Fitting an antibody to an archaeal BsuPI domain

A surface that mixes exposed aromatic rings with charged side chains asks a binder to cover the rings without leaving buried charges unpaired. Such a site, on the intracellular proteinase inhibitor BsuPI domain-containing protein of a Euryarchaeota archaeon, was the target of an antibody Fv. All structures were modeled and all binding outcomes predicted from them, not measured.

Target sequence: MLLVLPTLQGPDRVDPRRGHLVVEMDRTTYGIGELVRFSLYNGKGDAIFLACSAPWVVSRAIEGEWRWVEDHPCEGGAIPLESGATYAASWRSETQNASASLVPVEPGYYRLDVIAFPCPETWDGCRFVDLPAFFWIR

Starting design: VH: EVQLVESGGGLIQPGGSLRLSCAASGLSISDYPMSWVRQAPGKGLEWVSVLRPRGYTYYAGSVKGRFTISRDNSKNTLYLQMNSLRAEDTAVYYCARNQPYYYMDVWGQGTTVTVSS VL: DIQMTQSPSSLSASVGDRVTITCRASQSGFFIYNWYQQKPGKAPKLLIYALDRLHSGVPSRFSGSGSGTDFTLTISSLQPEDFATYYCQQTSFFKSTTFGPGTKVDIK

Computed backbone of the complex, before any changes:
């Protein structure tokens, strides 16, 4: 399934994402078991770096805390994301139960964090940033 | 109050096996990456292994193939199964709660393993 | 594998002195750098995470910085309770991590 991006800009229109790292979700509310699609757009003037091929995590709000519900292997070394480029990914909102069967995750309030190093080509005091997006599963 | 309490250390001969336990209270160990870190007498810290919430495991090269990290969620307890022990495995073994991919913010008091003839 | 060094291996300083401990990694990259304090007979405690972020409850006299393969822990005004060994750590995003060999700080 594909992410749908705005494409209506002419040469006179300023892209509101210019100068920013922007996480976009395809929805703000998902059904139980639904595929969650998201992207990170690099609107900055220089490349940024992603630590690996899947540099994101998902958490659910439980009793006033964020608890991880999705983590996965973080494969490969750092990946450049060039200025104007988009990293797209999806999460199948399922998990394994005690019998190793795939079941939908619990309904609730969720947070997806994309982790990026918004720094030039060389590490020079670079601090990573957590780029959150929030959504419901109902 | 978050606490981690290690146990299961002792004296063992080379080639032997031990299982270490880390009992957690004030947190669910399935919600955090959990690590083992060891410290040989008079030496620095050495990371040993991590178990992530979804069950992925990683090991230091020096222990890979000999040690196995696991957990029992019903007992809220982390384990380190240590096989084919060597003298260089002699250390205090700590368990620690990781914040995801950042740092270890909660540590236990450690349990001592001595591997000696 | 990444190798870590720390300098100095030990030092003595007076209360009120500024103390700087340097950690060097054998390779540069996009890693996460942390600092820990360990007192004799005790477990390590987190001081600084993600290069320069102060952990909750840590005094503001502690700070971190870094560039390239070199990063530092600074104690701006050494206190008697800062007698300890300090370890740096480089973390490669949940896979593996490496601690430095430690720096022992003695108070005169």
């Amino acid at each position: 399934m594909l992410l749908v991006l705005p494409t209506l800009q002419g040469p006179d229109r300023v892209d509101p994402r210019r100068g920013h790292l922007v996480v976009e979700m395809d929805r703000t509310t998902y059904g139980i078991g639904e595929l969650v699609r998201f992207s990170l757009y690099n609107g900055k003037g220089d490349a940024i770096f992603l630590a690996c091929s899947a540099p994101w995590v998902v958490s659910r709000a439980i009793e006033g805390e964020w608890r991880w519900v999705e983590d996965h292997p973080c494969e490969g070394g750092a990946i450049p994301l060039e200025s104007g480029a988009t990293y797209a990914a999806s999460w199948r909102s399922e998990t394994q139960n005690a019998s190793a069967s795939l079941v939908p995750v619990e309904p609730g309030y969720y947070r997806l964090d994309v982790i990026a190093f918004p720094c030039p080509e060389t590490w020079d005091g670079c601090r990573f940033v957590d780029l959150p997006a929030f959504f419901w599963i109902r | 109050e978050v606490q981690l309490v290690e146990s299961g250390g002792g004296l063992i001969q080379p080639g032997g096996s031990l299982r270490l336990s880390c009992a957690a209270s004030g947190l669910s160990i399935s919600d955090y990456p959990m690590s083992w870190v060891r410290q040989a007498p008079g030496k620095g810290l050495e990371w040993v292994s991590v178990l992530r919430p979804r069950g992925y495991t990683y090991y230091a090269g020096s222990v890979k193939g000999r040690f196995t990290i696991s957990r029992d969620n019903s007992k809220n307890t982390l384990y380190l199964q240590m096989n084919s022990l060597r003298a260089e495995d002699t250390a205090v073994y700590y368990c620690a709660r990781n914040q995801p991919y950042y740092y270890m913010d909660v540590w236990g008091q450690g349990t001592t393993v001595t591997v000696s003839s | 594998d990444i190798q870590m060094t720390q300098s100095p291996s030990s030092l003595s300083a007076s209360v009120g002195d500024r103390v700087t401990i340097t950690c060097r990694a054998s390779q540069s990259g996009f890693f996460i750098y942390n600092w820990y304090q360990q007192k004799p007979g005790k477990a390590p405690k987190l001081l600084i995470y993600a290069l320069d972020r102060l952990h909750s409850g840590v005094p503001s006299r502690f700070s971190g910085s870094g560039s390239g393969t070199d990063f530092t822990l600074t104690i701006s005004s050494l206190q008697p309770e800062d007698f300890a060994t300090y370890y740096c750590q480089q973390t490669s995003f949940f896979k593996s991590t490496t601690f430095g060999p430690g720096t022992k700080v003695d108070i005169k």

Numbering ran sequentially along each chain. Below, binder residues are marked heavy-chain or light-chain, and unmarked residues are the target's. Each candidate was made from the template, the best design up to that point.

The first candidate combined heavy-chain P53→I and R54→K with light-chain F94→W. The proline had rested on W68 and D71, the arginine had engaged E70 and D71, and the phenylalanine had grazed W68. When these mutations were modeled, the complex was stabilized, and the candidate became the template. Isoleucine added a backbone hydrogen bond to D71, lysine kept the E70 salt bridge, and tryptophan reached C74. Any of them could have contributed.

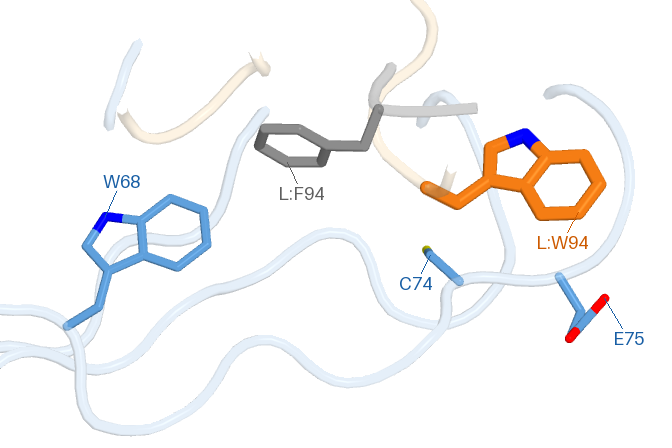
Light-chain F94→W near target W68, C74 and E75, with the old side chain gray, the new orange and the target blue. In every panel, a dashed line is a polar contact in that particular model; the text counts only contacts that most of the models share.

Next came light-chain G29→R, I32→L and F93→L. The glycine had lacked a steady partner, the isoleucine had touched F128, and the phenylalanine had covered A51, I115 and F117. The set seemed not to matter for predicted binding, and the template stayed. Arginine hydrogen-bonded to the E121 backbone and the F128 contact persisted, but light-chain L93 only brushed A51 and I115. Gain and loss may have canceled.

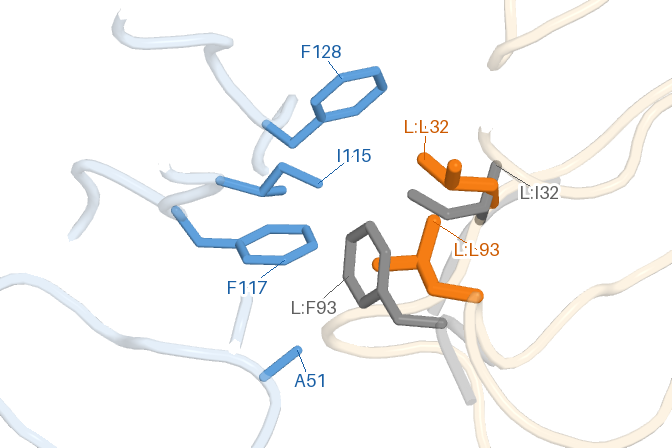
Light-chain F93→L and I32→L near target A51, I115, F117 and F128.

The third candidate carried heavy-chain Y32→F, P33→R, Q99→A and Y101→L. In that order, the old residues had grazed E65 and R67, leaned on W68, skimmed W68, and contacted I115, F128 and D130. Of the two designs, the candidate was the better predicted binder and became the template. Phenylalanine lay against R67 and W68, while arginine covered W68 and formed a salt bridge with D71. Alanine remained peripheral, and leucine met D113 and D130 without tyrosine's hydrogen bond to the latter. Enclosing W68 while pairing a nearby acid plausibly helped, although no mutation was isolated.

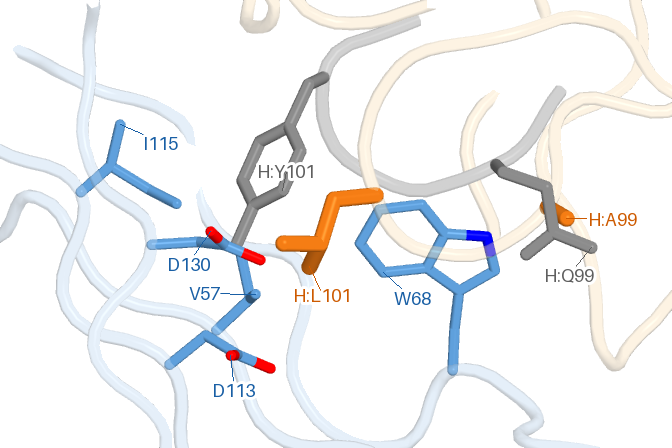
Heavy-chain Y101→L and Q99→A near target W68, D113, I115 and D130, with the old binder overlaid on the new pose.

Light-chain L51→A shortened a side chain that had pressed against R127. With this mutation, predicted affinity rose, and it was carried into the template. Alanine scarcely reached R127, so removing nonpolar bulk may have given that charged side chain more room.

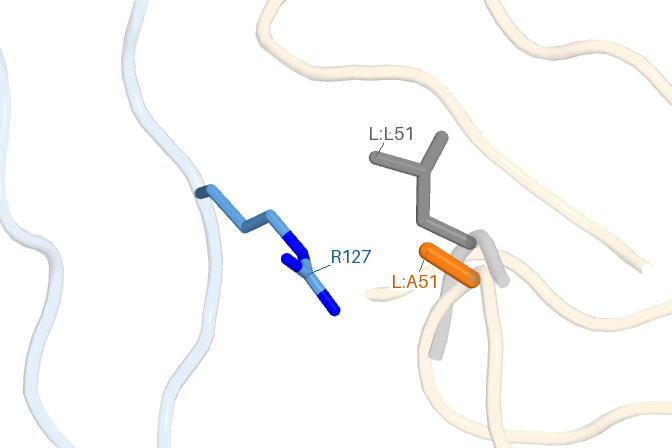
Light-chain L51→A beside target R127.

Heavy-chain F32→Y and R97→S were then joined by light-chain F30→W and I32→L. The heavy-chain phenylalanine had contacted R67 and W68, and the arginine had paired with E65. The light-chain residues had covered F49, A51, A78, F117 and F128. The modeled complex was strongly destabilized. Tyrosine hydrogen-bonded to R67 but left W68, serine lost the salt bridge, and tryptophan missed A51, while leucine retained F128. The losses probably outweighed the new bond.

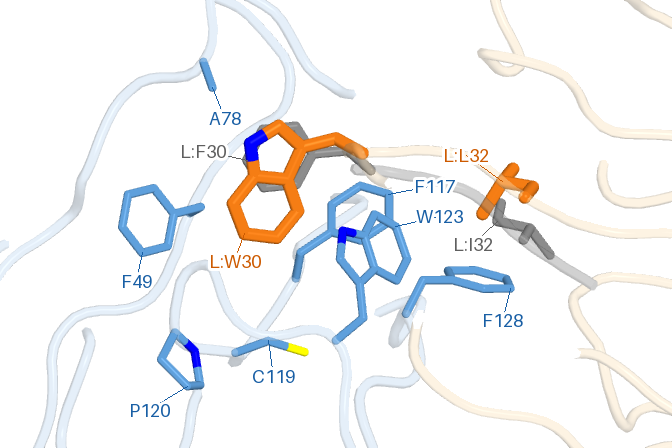
Light-chain F30→W and I32→L near target F49, A78, F117 and F128.

The sixth candidate had heavy-chain R33→K, I53→V and L101→I, plus light-chain S96→G. The arginine had paired with D71, the isoleucine had spanned W68, V69 and D71, and the other two had made little or no contact. In the prediction, the set seemed to hurt binding greatly. Lysine lost D71 and valine lost V69, which new heavy-chain I101 contacts with V57 and I115 apparently could not offset.

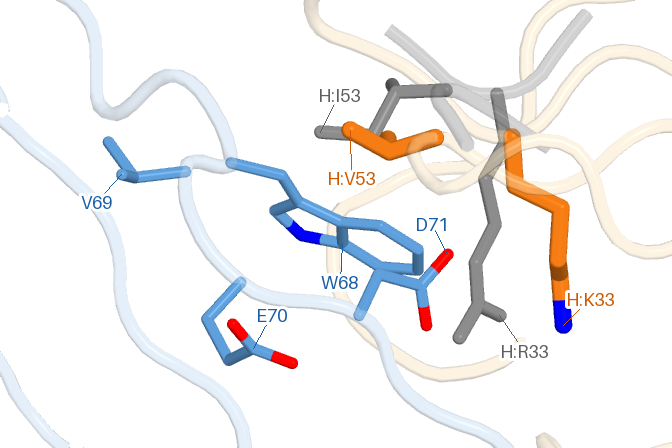
Heavy-chain I53→V and R33→K along target W68 to D71.

Heavy-chain A99→W and P100→K came with light-chain R53→Q. The alanine had grazed W68, the proline had nestled against S59, W66, R67 and W68, and the arginine had paired with D130. The template was by far the better predicted binder. The pose shifted, lysine kept only W68, tryptophan hardly reached W66, and the salt bridge disappeared. Larger side chains may not have fitted this part of the heavy-chain loop.

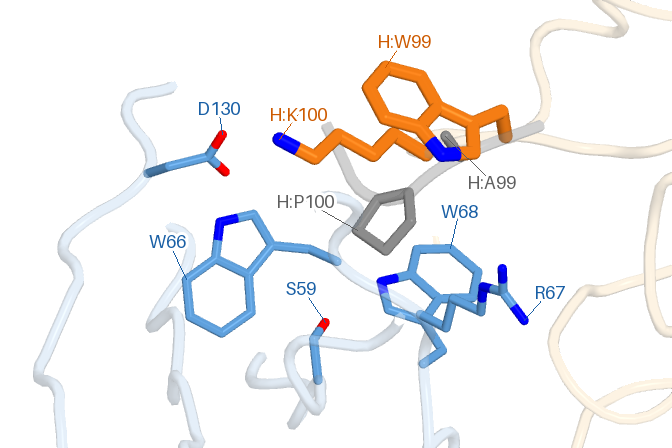
Heavy-chain P100→K and A99→W near target S59, W66, R67 and W68.

The eighth candidate combined heavy-chain F32→Y, I53→M and P100→A with light-chain F31→Q. All three heavy-chain residues had bordered W68, and the light-chain ring had brushed F117 and F128. Predicted affinity fell sharply. No reliable pose emerged, so contacts could not explain the result.

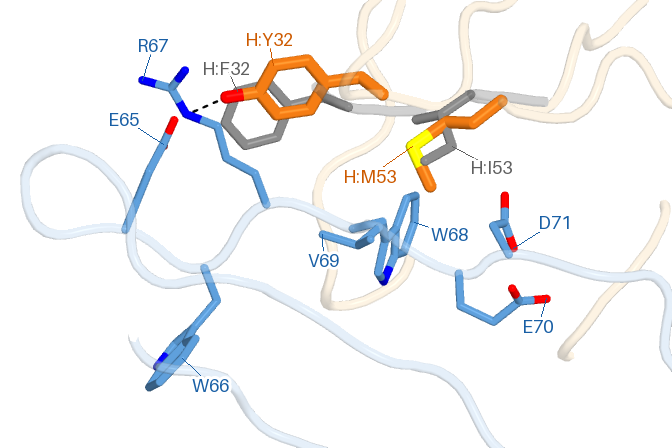
Heavy-chain I53→M and F32→Y with target E65 to D71.

Heavy-chain Y102→F removed a hydroxyl from a residue with no steady target contact. When it was modeled, the complex was destabilized. The ring settled on W68 and I115 while light-chain F93 lost W68, suggesting competition for the same surface.

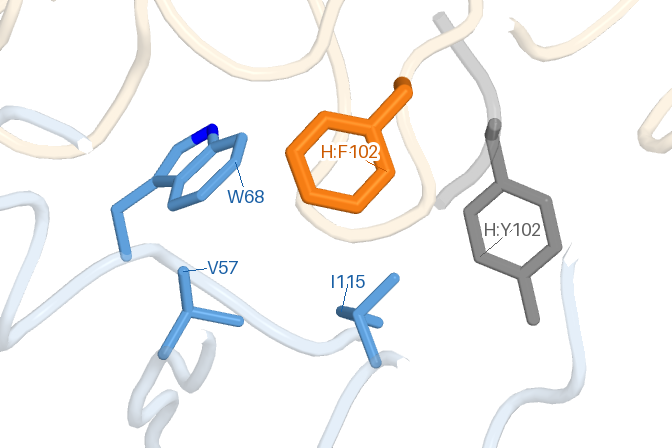
Heavy-chain Y102→F near target V57, W68 and I115, with the old binder overlaid on the new pose.

Heavy-chain S28→T, R33→P and R52→G accompanied light-chain A51→L. The serine had lacked a partner, both arginines had paired with D71, and the alanine had skimmed R127. These mutations seemed to hurt predicted binding severely. Threonine stayed unengaged, proline kept W68, and leucine returned to R127. Losing both D71 salt bridges was a likely cause, though undoing the light-chain alanine probably contributed.

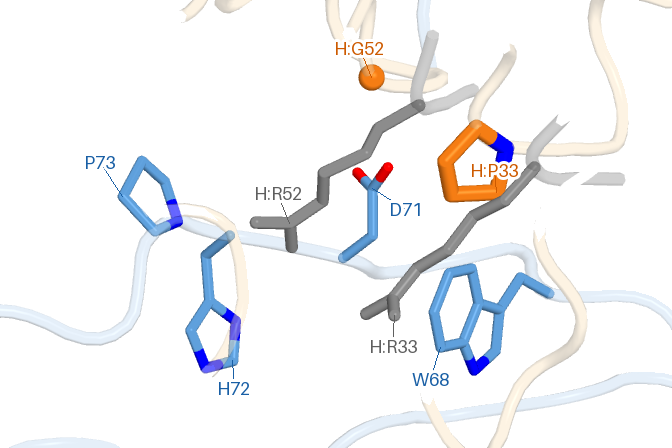
Heavy-chain R33→P and R52→G near target W68, D71, H72 and P73.

Light-chain K95→R exchanged positive side chains at a position without lasting target contact. The better predicted binder was the template. Arginine also found no partner, and hydrogen bonds gained elsewhere, to E121 and R127, left the decline unexplained.

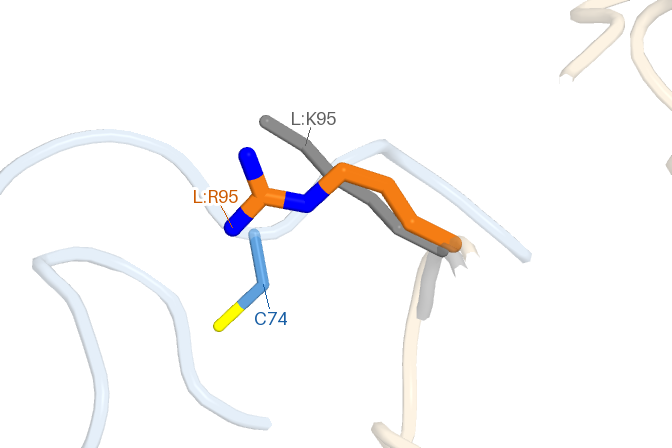
Light-chain K95→R with target C74.

The twelfth candidate carried heavy-chain F32→T with light-chain F31→L and I32→L. The heavy-chain ring had lain on R67 and W68, the light-chain ring had grazed F117 and F128, and the isoleucine had touched F128. The modeled complex was greatly destabilized. The pose moved, threonine only brushed W68, and of the two leucines only light-chain L32 held F128. The missing rings may have helped seat the antibody.

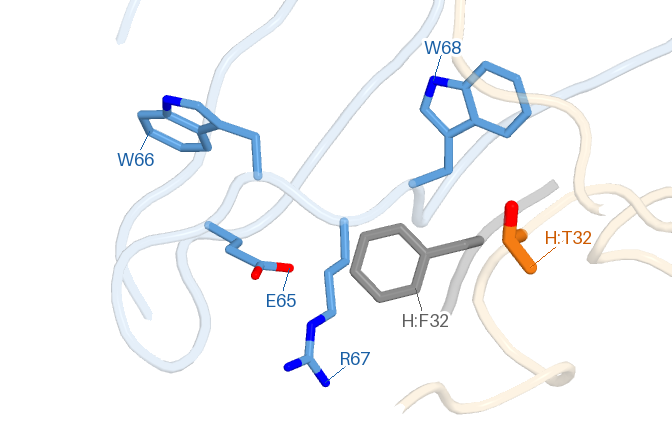
Heavy-chain F32→T beside target E65 to W68.

Heavy-chain K54→S and N98→D were combined with light-chain R53→K and S96→G. The lysine had paired with E70 and the arginine with D130, the asparagine's backbone had hydrogen-bonded to W68, and the serine had been unengaged. The set seemed very harmful to predicted binding. The backbone bond survived, but both salt bridges vanished. Reducing net positive charge probably suited this acid-rich site poorly.

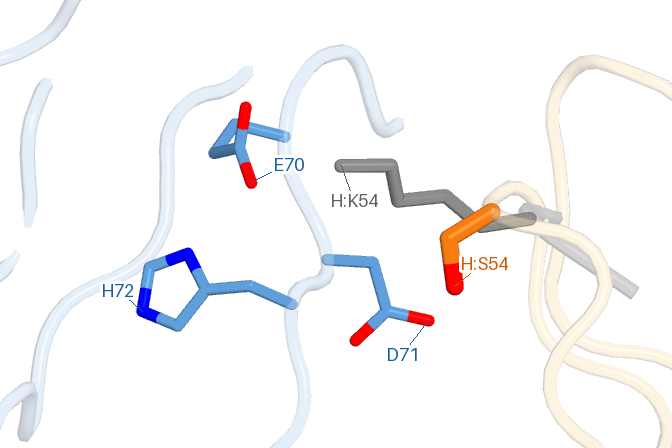
Heavy-chain K54→S near target E70, D71 and H72.

Heavy-chain R52→Y, Y56→R and P100→T came with light-chain F30→L. In that order, the old residues had held D71 and H72, touched P73, fitted around W68, and covered the F49 patch. With these mutations, predicted affinity fell. The new arginine paired with E75 and leucine extended to W123 and C126, but tyrosine offered D71 no countercharge and threonine merely grazed W68. Those losses likely dominated.

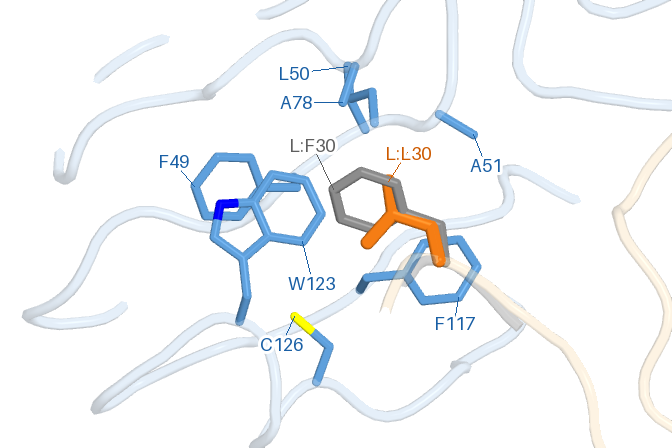
Light-chain F30→L near target F49, A51, F117, W123 and C126.

The best design overall was the fourth candidate, carrying heavy-chain Y32→F, P33→R, P53→I, R54→K, Q99→A and Y101→L with light-chain L51→A and F94→W. It was predicted to bind far better than the starting design, with moderate confidence in its interface.

Final design: VH: EVQLVESGGGLIQPGGSLRLSCAASGLSISDFRMSWVRQAPGKGLEWVSVLRIKGYTYYAGSVKGRFTISRDNSKNTLYLQMNSLRAEDTAVYYCARNAPLYYMDVWGQGTTVTVSS VL: DIQMTQSPSSLSASVGDRVTITCRASQSGFFIYNWYQQKPGKAPKLLIYAADRLHSGVPSRFSGSGSGTDFTLTISSLQPEDFATYYCQQTSFWKSTTFGPGTKVDIK

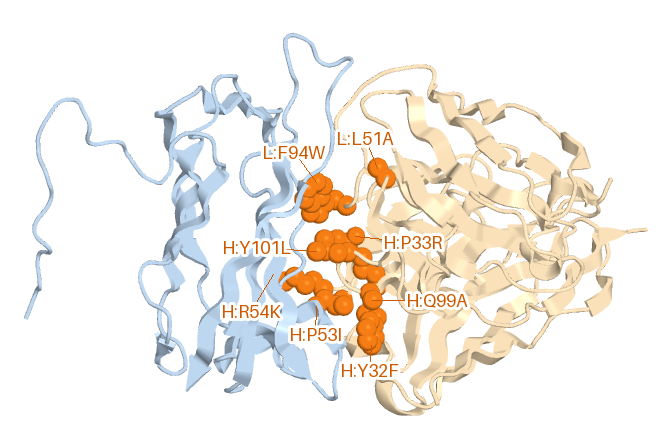
The final complex, with the target pale blue, the binder pale orange and the mutated side chains as orange spheres.

The predictions favored surrounding W68 with aromatic heavy-chain F32, branched heavy-chain I53 and compact heavy-chain P100. They also favored positive partners for the target's acids: heavy-chain R33 and R52 for D71, heavy-chain K54 for E70, heavy-chain R97 for E65, and light-chain R53 for D130. Hydrophobic light-chain F30, I32, F93 and W94 covered the surface around F49, I115, F117 and F128, while R127 suited small light-chain A51 beside acidic light-chain D52. The changes to avoid, inferred mostly from grouped mutations, were breaking salt bridges, disturbing the packing around W68, and treating similar side chains as interchangeable.